The target is a DUF1285 domain-containing protein from Alphaproteobacteria.

Target sequence: MDSEEYYGIKILKNGTWMYNGSPITRHNLVKLFASVLKKDEAGDYWLITPYEKGRIEVEDVPFTAVELKLESSGKSQQLKFRTNLDDWVAAGRENRIRVVFDAATGEPSPYIMVRDGLEARIVRPVYYELVKIATEDEKDKGLFGVWSAGEFFGIGRAKQ

Starting binder: MEELKRRLREAKAKFEADPESEAIALELLNAYRAMYRYYKERGIDEMKEAAYGFKANLVELKLEELRRRNQ

The predicted pose of the binder on its target:
Amino acid sequence: MDSEEYYGIKILKNGTWMYNGSPITRHNLVKLFASVLKKDEAGDYWLITPYEKGRIEVEDVPFTAVELKLESSGKSQQLKFRTNLDDWVAAGRENRIRVVFDAATGEPSPYIMVRDGLEARIVRPVYYELVKIATEDEKDKGLFGVWSAGEFFGIGRAKQ
Amino acid sequence: MEELKRRLREAKAKFEADPESEAIALELLNAYRAMYRYYKERGIDEMKEAAYGFKANLVELKLEELRRRNQ
């Protein structure tokens, strides 16, 4: 089937789902659409069912991570993030934290993998919570990061 | 079942010819919902149940848009 549709859906940087310029305000409807959301290898986003697919727009990433929960301690520590659609993901090998720094300003853009190439932007207050628990990497002096599920994720650098 | 399929085909054709009609969009929404309910009540095909629910949700968004414009 070569018929491709545009569904008129756009996901804003703040995680709001829009339909033709108006917010989709029904939370459960957004969750249902998200359940069929896919990202292809070219980086394009689609809603895909067994019977059809349609392209949607995503300004940055489709989700936001809006809450952090720290569980356990030491080597067993897990950082769990809640998305704006109320899913919880534990940072680790499969759900990695990555941070991109703006070359001009140094502003961080932190993300966590939710599933299948779909990421959440970690909102600024949650990023600051990560900074508060960050530790310096033994191998890369000046790199600060967080431990979760036995994995270290760099989130920023301290000035010397 | 065949009556529901015929009803859906007719509503889809009308909607394709006049996608800005509130009355036709509502007719299409109801046709998709009827298909959704058929599979949901019988529990015989979860994929079709979900697919018709998905289509109904898309048409409902369009109908809401049309109603806002007619206010």

All structures, and all judgments of whether a substitution helps or harms binding, are computed rather than measured.

The first design, Leu61→Phe/Lys62→Ile, ranks far worse than the starting binder. In the binder's third helix, Leu61 lies against target Tyr19, Ile24, Leu29 and Phe33, while Lys62 only grazes Tyr19. The variant has no reliable binding pose. A rigid aromatic ring may crowd the space leucine occupies, although the lysine substitution could also contribute.

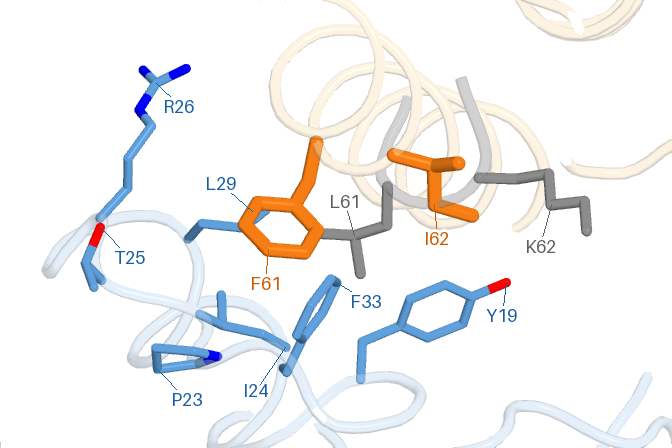
Leu61→Phe/Lys62→Ile near target Tyr19, Ile24, Leu29 and Phe33, with old side chains in gray, new ones in orange and target residues in blue. Only one of the repeated predictions is pictured each time, with dashes for its possible hydrogen bonds; the text goes by what most predictions agree on, which may be fewer bonds.

Asn57→Asp/Lys62→Arg is predicted to bind worse. Binder Asp57 keeps the asparagine's packing against the target's helical residues Leu29 and Phe33, and Arg62 merely brushes target Tyr19 and Asn20. Such similar contacts do not explain the decline.

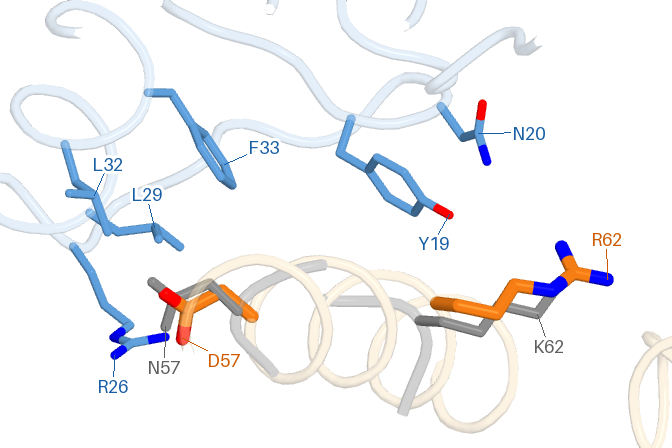
Asn57→Asp/Lys62→Arg beside target Tyr19, Asn20, Leu29 and Phe33.

With Asn57→Glu/Leu61→Glu, the design is expected to be a much weaker binder, and it cannot be placed on the target with confidence. Both original side chains touch target Leu29 and Phe33. In the starting arrangement, the new carboxylates would face these nonpolar residues, which may be costly.

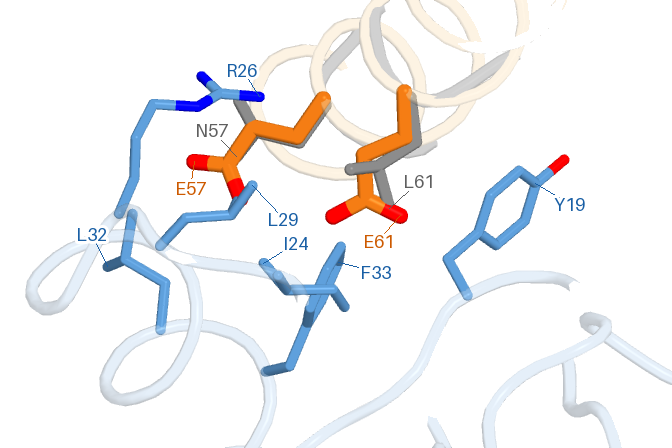
Asn57→Glu/Leu61→Glu overlaid on the earlier pose, with target Ile24, Arg26, Leu29 and Phe33.

Glu60→Asp/Glu65→Arg ranks worse. Binder Glu60 forms a salt bridge with Arg26 in a target loop, and Glu65 rests on target Tyr19 and hydrogen-bonds to Asn20. Shortening one acid and reversing the other's charge could disturb these interactions, but the modelled pose is too uncertain to tell.

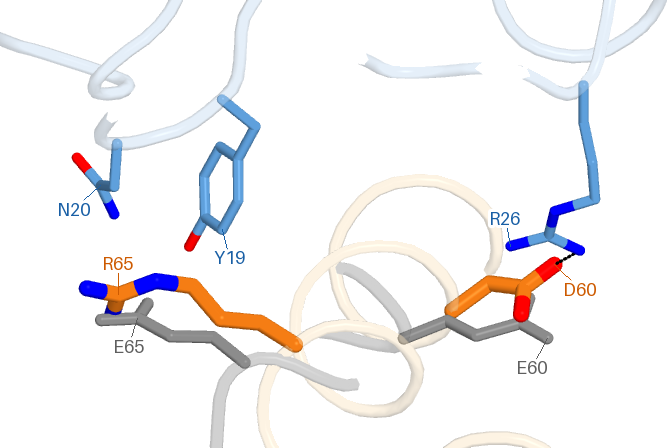
Glu60→Asp/Glu65→Arg with target Tyr19, Asn20 and Arg26.

The design Leu58→Phe/Glu65→Gln is also predicted to bind worse, with no dependable pose. Binder Leu58 sits against target Tyr7 and Phe33, where another ring may be hard to accommodate. Glutamine at 65 could in principle retain the hydrogen bond to target Asn20, but gives up the charge.

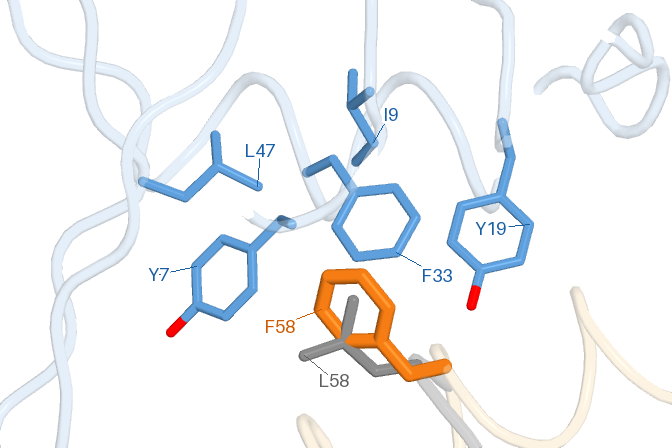
Leu58→Phe among target Tyr7, Ile9, Tyr19 and Phe33.

Lys55→Leu/Glu64→Tyr ranks far worse. Binder Lys55 pairs with Glu52 on a target strand, and Glu64 pairs with target Arg26. Neither replacement can form a salt bridge, which may be why no convincing complex emerges.

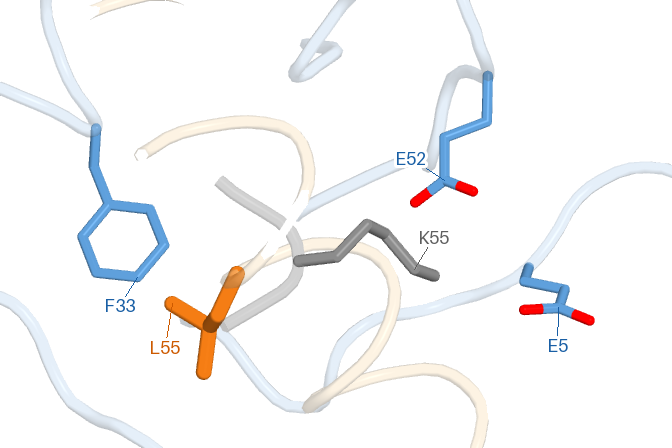
Lys55→Leu near target Glu5, Phe33 and Glu52.

For Lys48→Phe/Lys62→Tyr, predicted binding is much worse and the pose is unresolved. Binder Lys48 leans on Tyr51 in a target loop, whereas Lys62 has little contact. Both substitutions exchange a flexible, charged chain for an aromatic ring, and their effects cannot be separated.

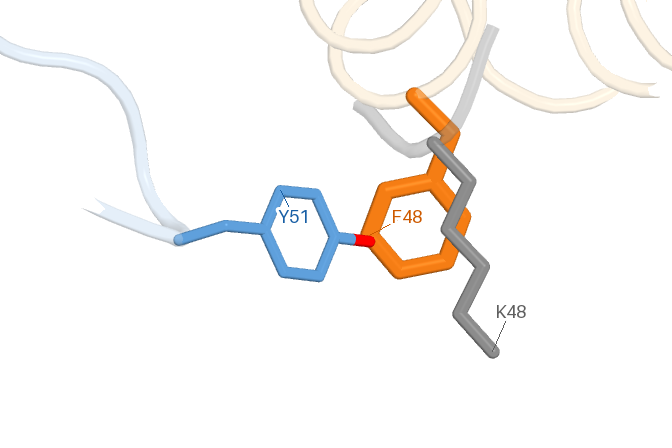
Lys48→Phe next to target Tyr51.

Phe54→Tyr/Arg68→Lys is expected to be a weaker binder. The binder's Phe54 is surrounded by target Tyr7, Phe33, Val36, Leu47, Thr49 and Glu52, and its Arg68 hydrogen-bonds to target Ser22. No trustworthy pose is obtained. An added hydroxyl may fit the largely nonpolar pocket poorly, and lysine may not reproduce the arginine's bond.

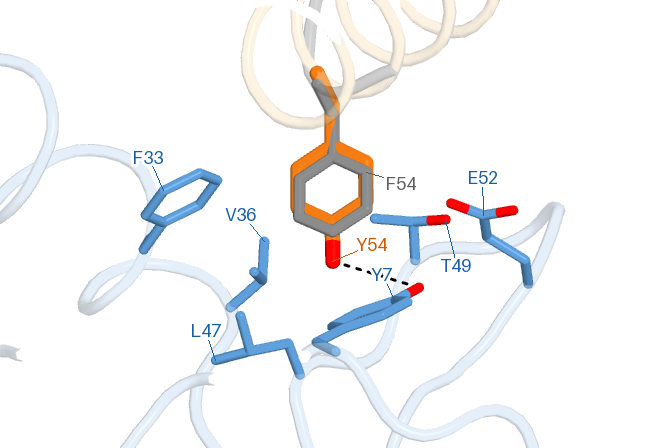
Phe54→Tyr amid target Tyr7, Phe33, Val36, Leu47, Thr49 and Glu52.

Leu58→Ala/Lys62→Gln ranks far worse, again without a well-defined complex. Alanine removes most of the side chain that meets target Tyr7 and Phe33. Since binder Lys62 is peripheral here, lost packing at 58 is the likelier cause.

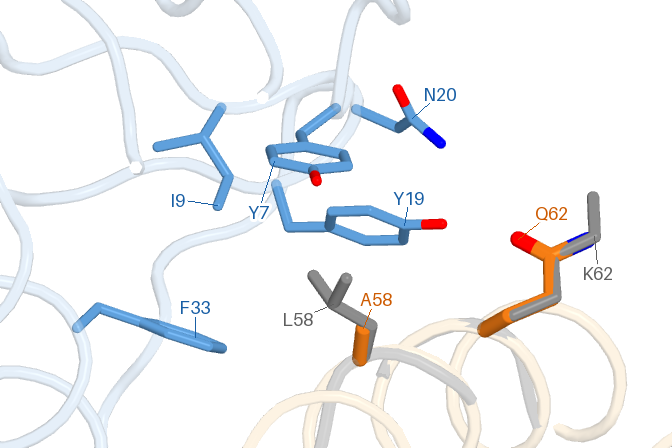
Leu58→Ala/Lys62→Gln overlaid on the earlier pose, with target Tyr7, Tyr19, Asn20 and Phe33.

Lys55→Val/Leu61→Gln is predicted to bind worse. Valine cannot keep the salt bridge to target Glu52, and glutamine puts a polar amide where leucine meets target Tyr19, Ile24, Leu29 and Phe33. The pose is uncertain, and either loss could matter.

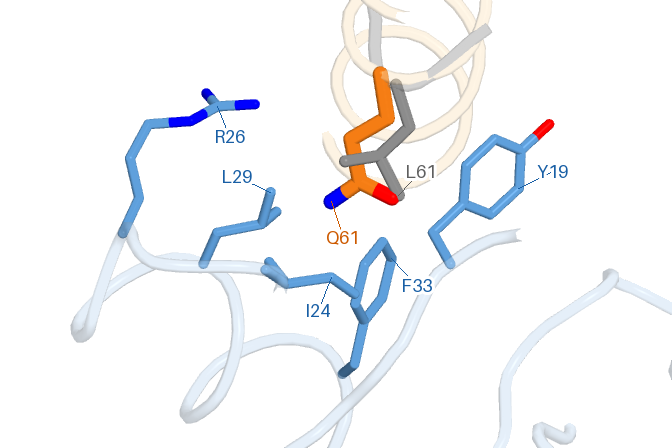
Leu61→Gln overlaid on the earlier pose, with target Tyr19, Ile24, Leu29 and Phe33.

Phe54→Ser/Leu58→Gln gives a design that ranks far worse and has no credible placement. These binder positions, one helical turn apart, both cover target Tyr7 and Phe33. Making both polar probably removes much of the interface's hydrophobic core.

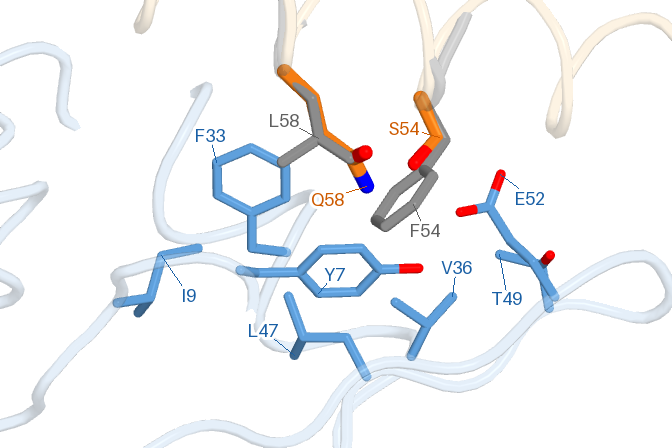
Phe54→Ser/Leu58→Gln overlaid on the earlier pose, with target Tyr7, Phe33, Val36 and Leu47.

Glu16→Arg/Leu61→Glu is expected to be a weaker binder. Glu16, in the binder's first helix, makes no persistent target contact, so suspicion falls on the loss of Leu61's nonpolar packing in this sequence. Without a reliable pose, that remains an inference.

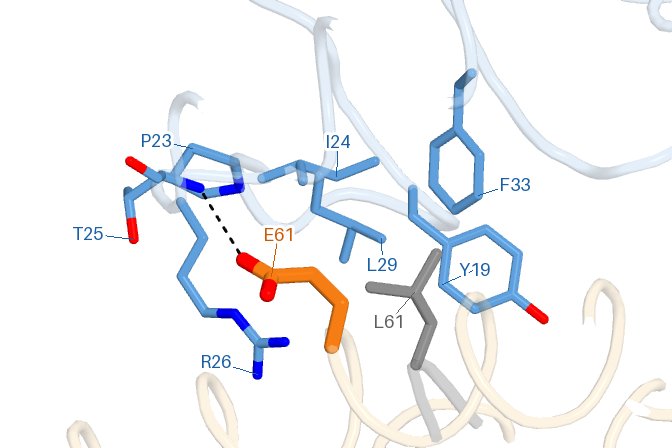
Leu61→Glu near target Tyr19, Ile24, Arg26, Leu29 and Phe33.

Met47→Ala/Glu65→Asp ranks better and replaces the starting binder as the current lead. Binder Met47 touches target Pro50, whereas the smaller Ala47 touches neighbouring Tyr51. Asp65 preserves the contact with target Tyr19 and the hydrogen bond to Asn20, and now also packs against Asn20. Shorter side chains may let the helix settle more snugly, though neither substitution can be credited alone.

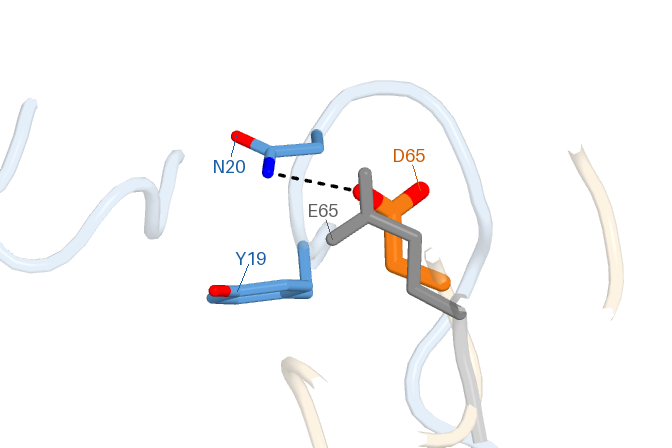
Glu65→Asp beside target Tyr19 and Asn20.

Leu58→Ile/Glu64→Gln is predicted to bind worse than the current lead. Binder Ile58 still meets target Tyr7 and Phe33, but Gln64 only skims target Arg26, with which glutamate forms a salt bridge. The missing charge pair is a plausible cause, and isoleucine's lower helix propensity may add to it.

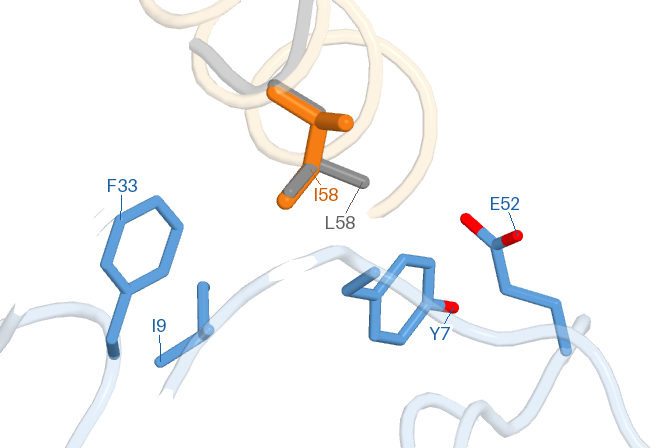
Leu58→Ile with target Tyr7, Ile9, Phe33 and Glu52.

Ala47→Glu/Phe54→His ranks worse. Binder Glu47 contacts target Pro50 instead of Tyr51. His54 retains most of the phenylalanine's neighbours and hydrogen-bonds to target Tyr7 and Glu52, while binder Asn57 and Leu61 gain contacts with target Leu32 and Ile9, respectively. These additions may not repay the burial of a more polar ring.

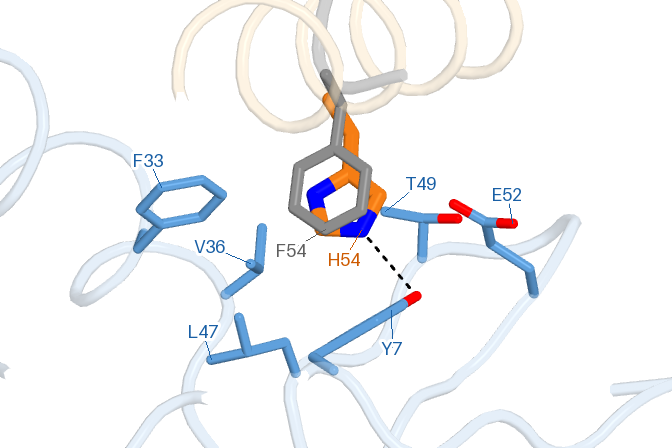
Phe54→His among target Tyr7, Phe33, Leu47, Thr49 and Glu52.

Ala47→Phe/Phe54→Met is expected to be a much weaker binder. Binder Phe47 reaches both target Pro50 and Tyr51, but Met54 keeps only target Phe33 and Leu47, losing Tyr7, Thr49 and Glu52. A flexible chain appears to fill this pocket less well than a flat ring, and the bulk at 47 may also interfere.

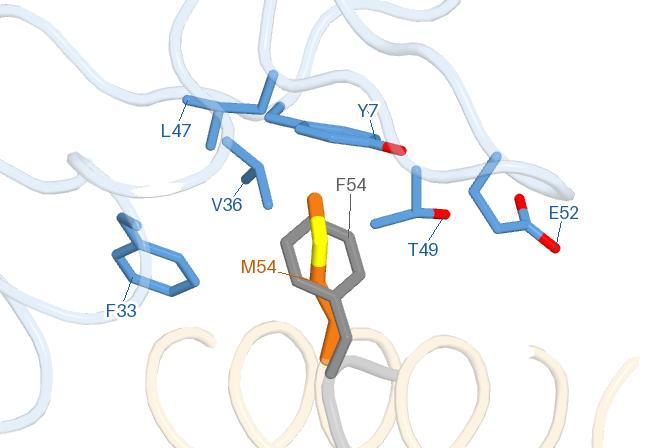
Phe54→Met among target Tyr7, Phe33, Leu47, Thr49 and Glu52.

Asn57→Glu/Leu61→Glu, now made alongside Ala47 and Asp65, ranks far better and becomes the current lead. The binder shifts on the target. Glu57 leaves target Phe33, stays against Leu29 and forms a salt bridge with Arg26. Glu61 trades the leucine's contacts with target Tyr19, Leu29 and Phe33 for the Ile24–Arg26 loop, where it hydrogen-bonds to the Thr25 side chain and the backbone of Thr25 and Arg26, and also pairs with Arg26's charge.

The binder's first helix joins in, with Lys12 forming a salt bridge to target Glu5 and Phe15 lying against target Tyr19 and Asn20. Binder Phe54 gives up target Tyr7, Leu47 and Thr49. The new pose supplies both carboxylates with polar partners, which probably underlies the gain. Because the same pair ranks far worse in the starting sequence, its benefit appears to depend on Ala47, Asp65 or both.

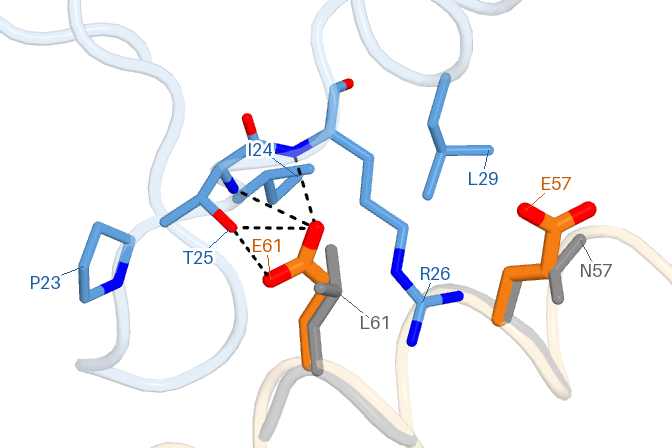
Asn57→Glu/Leu61→Glu with target Ile24, Thr25, Arg26 and Leu29, the old binder overlaid on the new pose.

Leu58→Val/Glu64→Tyr is predicted to bind far worse than the current lead. In the shifted pose, binder Leu58 fits among target Ile9, Tyr19, Ile24 and Phe33, and the shorter valine loses both isoleucines. Tyr64 makes no lasting contact in place of the salt bridge to target Arg26. Binder Glu61 also loses its packing against target Thr25 and its bond to the Arg26 backbone, suggesting a looser hold on the loop.

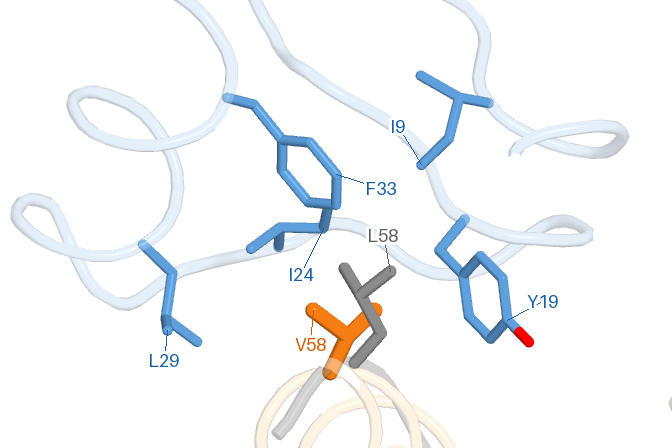
Leu58→Val among target Ile9, Tyr19, Ile24 and Phe33.

Leu58→Met/Glu64→Asp ranks far worse. Binder Met58 keeps the leucine's partners and adds target Leu29, but Asp64 scarcely reaches target Arg26. Binder Tyr52 also loses its hydrogen bond to target Tyr51, and Lys55 its packing against target Glu5. Keeping the negative charge at 64 may be insufficient without glutamate's length, although methionine could share the blame.

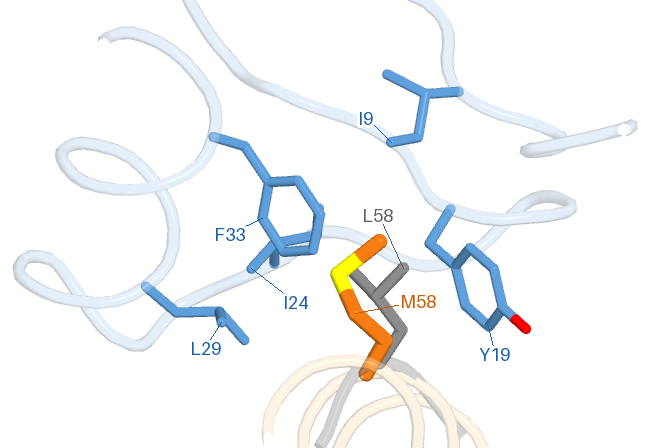
Leu58→Met among target Ile9, Tyr19, Ile24, Leu29 and Phe33.

The best design overall carries Met47→Ala/Asn57→Glu/Leu61→Glu/Glu65→Asp. It ranks far better than the starting binder, and its interface is predicted with confidence.

Final binder: MEELKRRLREAKAKFEADPESEAIALELLNAYRAMYRYYKERGIDEAKEAAYGFKAELVEEKLEDLRRRNQ

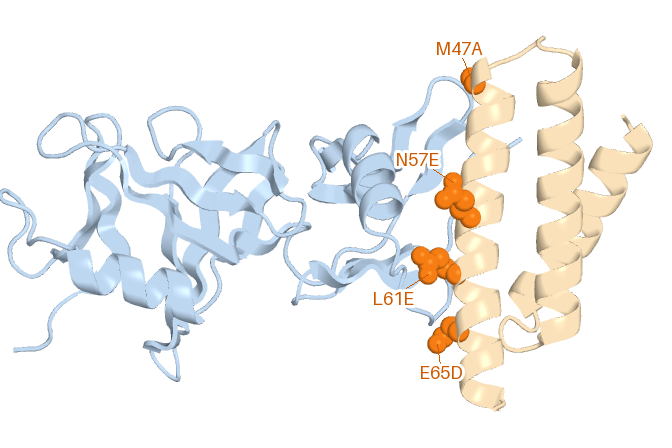
The final complex, with the target in pale blue, the binder in pale orange and side chains that differ from the start as orange spheres.

The predictions favor a binder helix with a hydrophobic centre and an adjoining acidic patch. At the centre, binder Phe54 covers target Leu29, Leu32 and Phe33, and Leu58 fits among target Ile9, Tyr19, Ile24 and Phe33. Glutamates at binder positions 57, 60, 61 and 64 gather around target Arg26, with Glu61 also gripping the loop backbone. The acids at 57 and 61 are favored together, in the presence of the small Ala47 and the short Asp65.

Around this core, binder Lys12 pairs with target Glu5, and Lys55 with both Glu5 and Glu52. Binder Lys48, Ala51 and Tyr52 meet target Tyr51, while Phe15, Val59 and Lys62 lie against target Tyr19. Binder Lys62, Asp65 and Arg69 hydrogen-bond to target Ser22.

The predictions disfavor replacing binder Phe54 or Leu58, even with similar residues, as well as shortening or neutralizing Glu64 and removing the charge of Lys55. Each of these preferences is inferred from paired substitutions. More broadly, charged side chains appear to suit this target where the pose gives them polar partners, and are best kept off its nonpolar patch.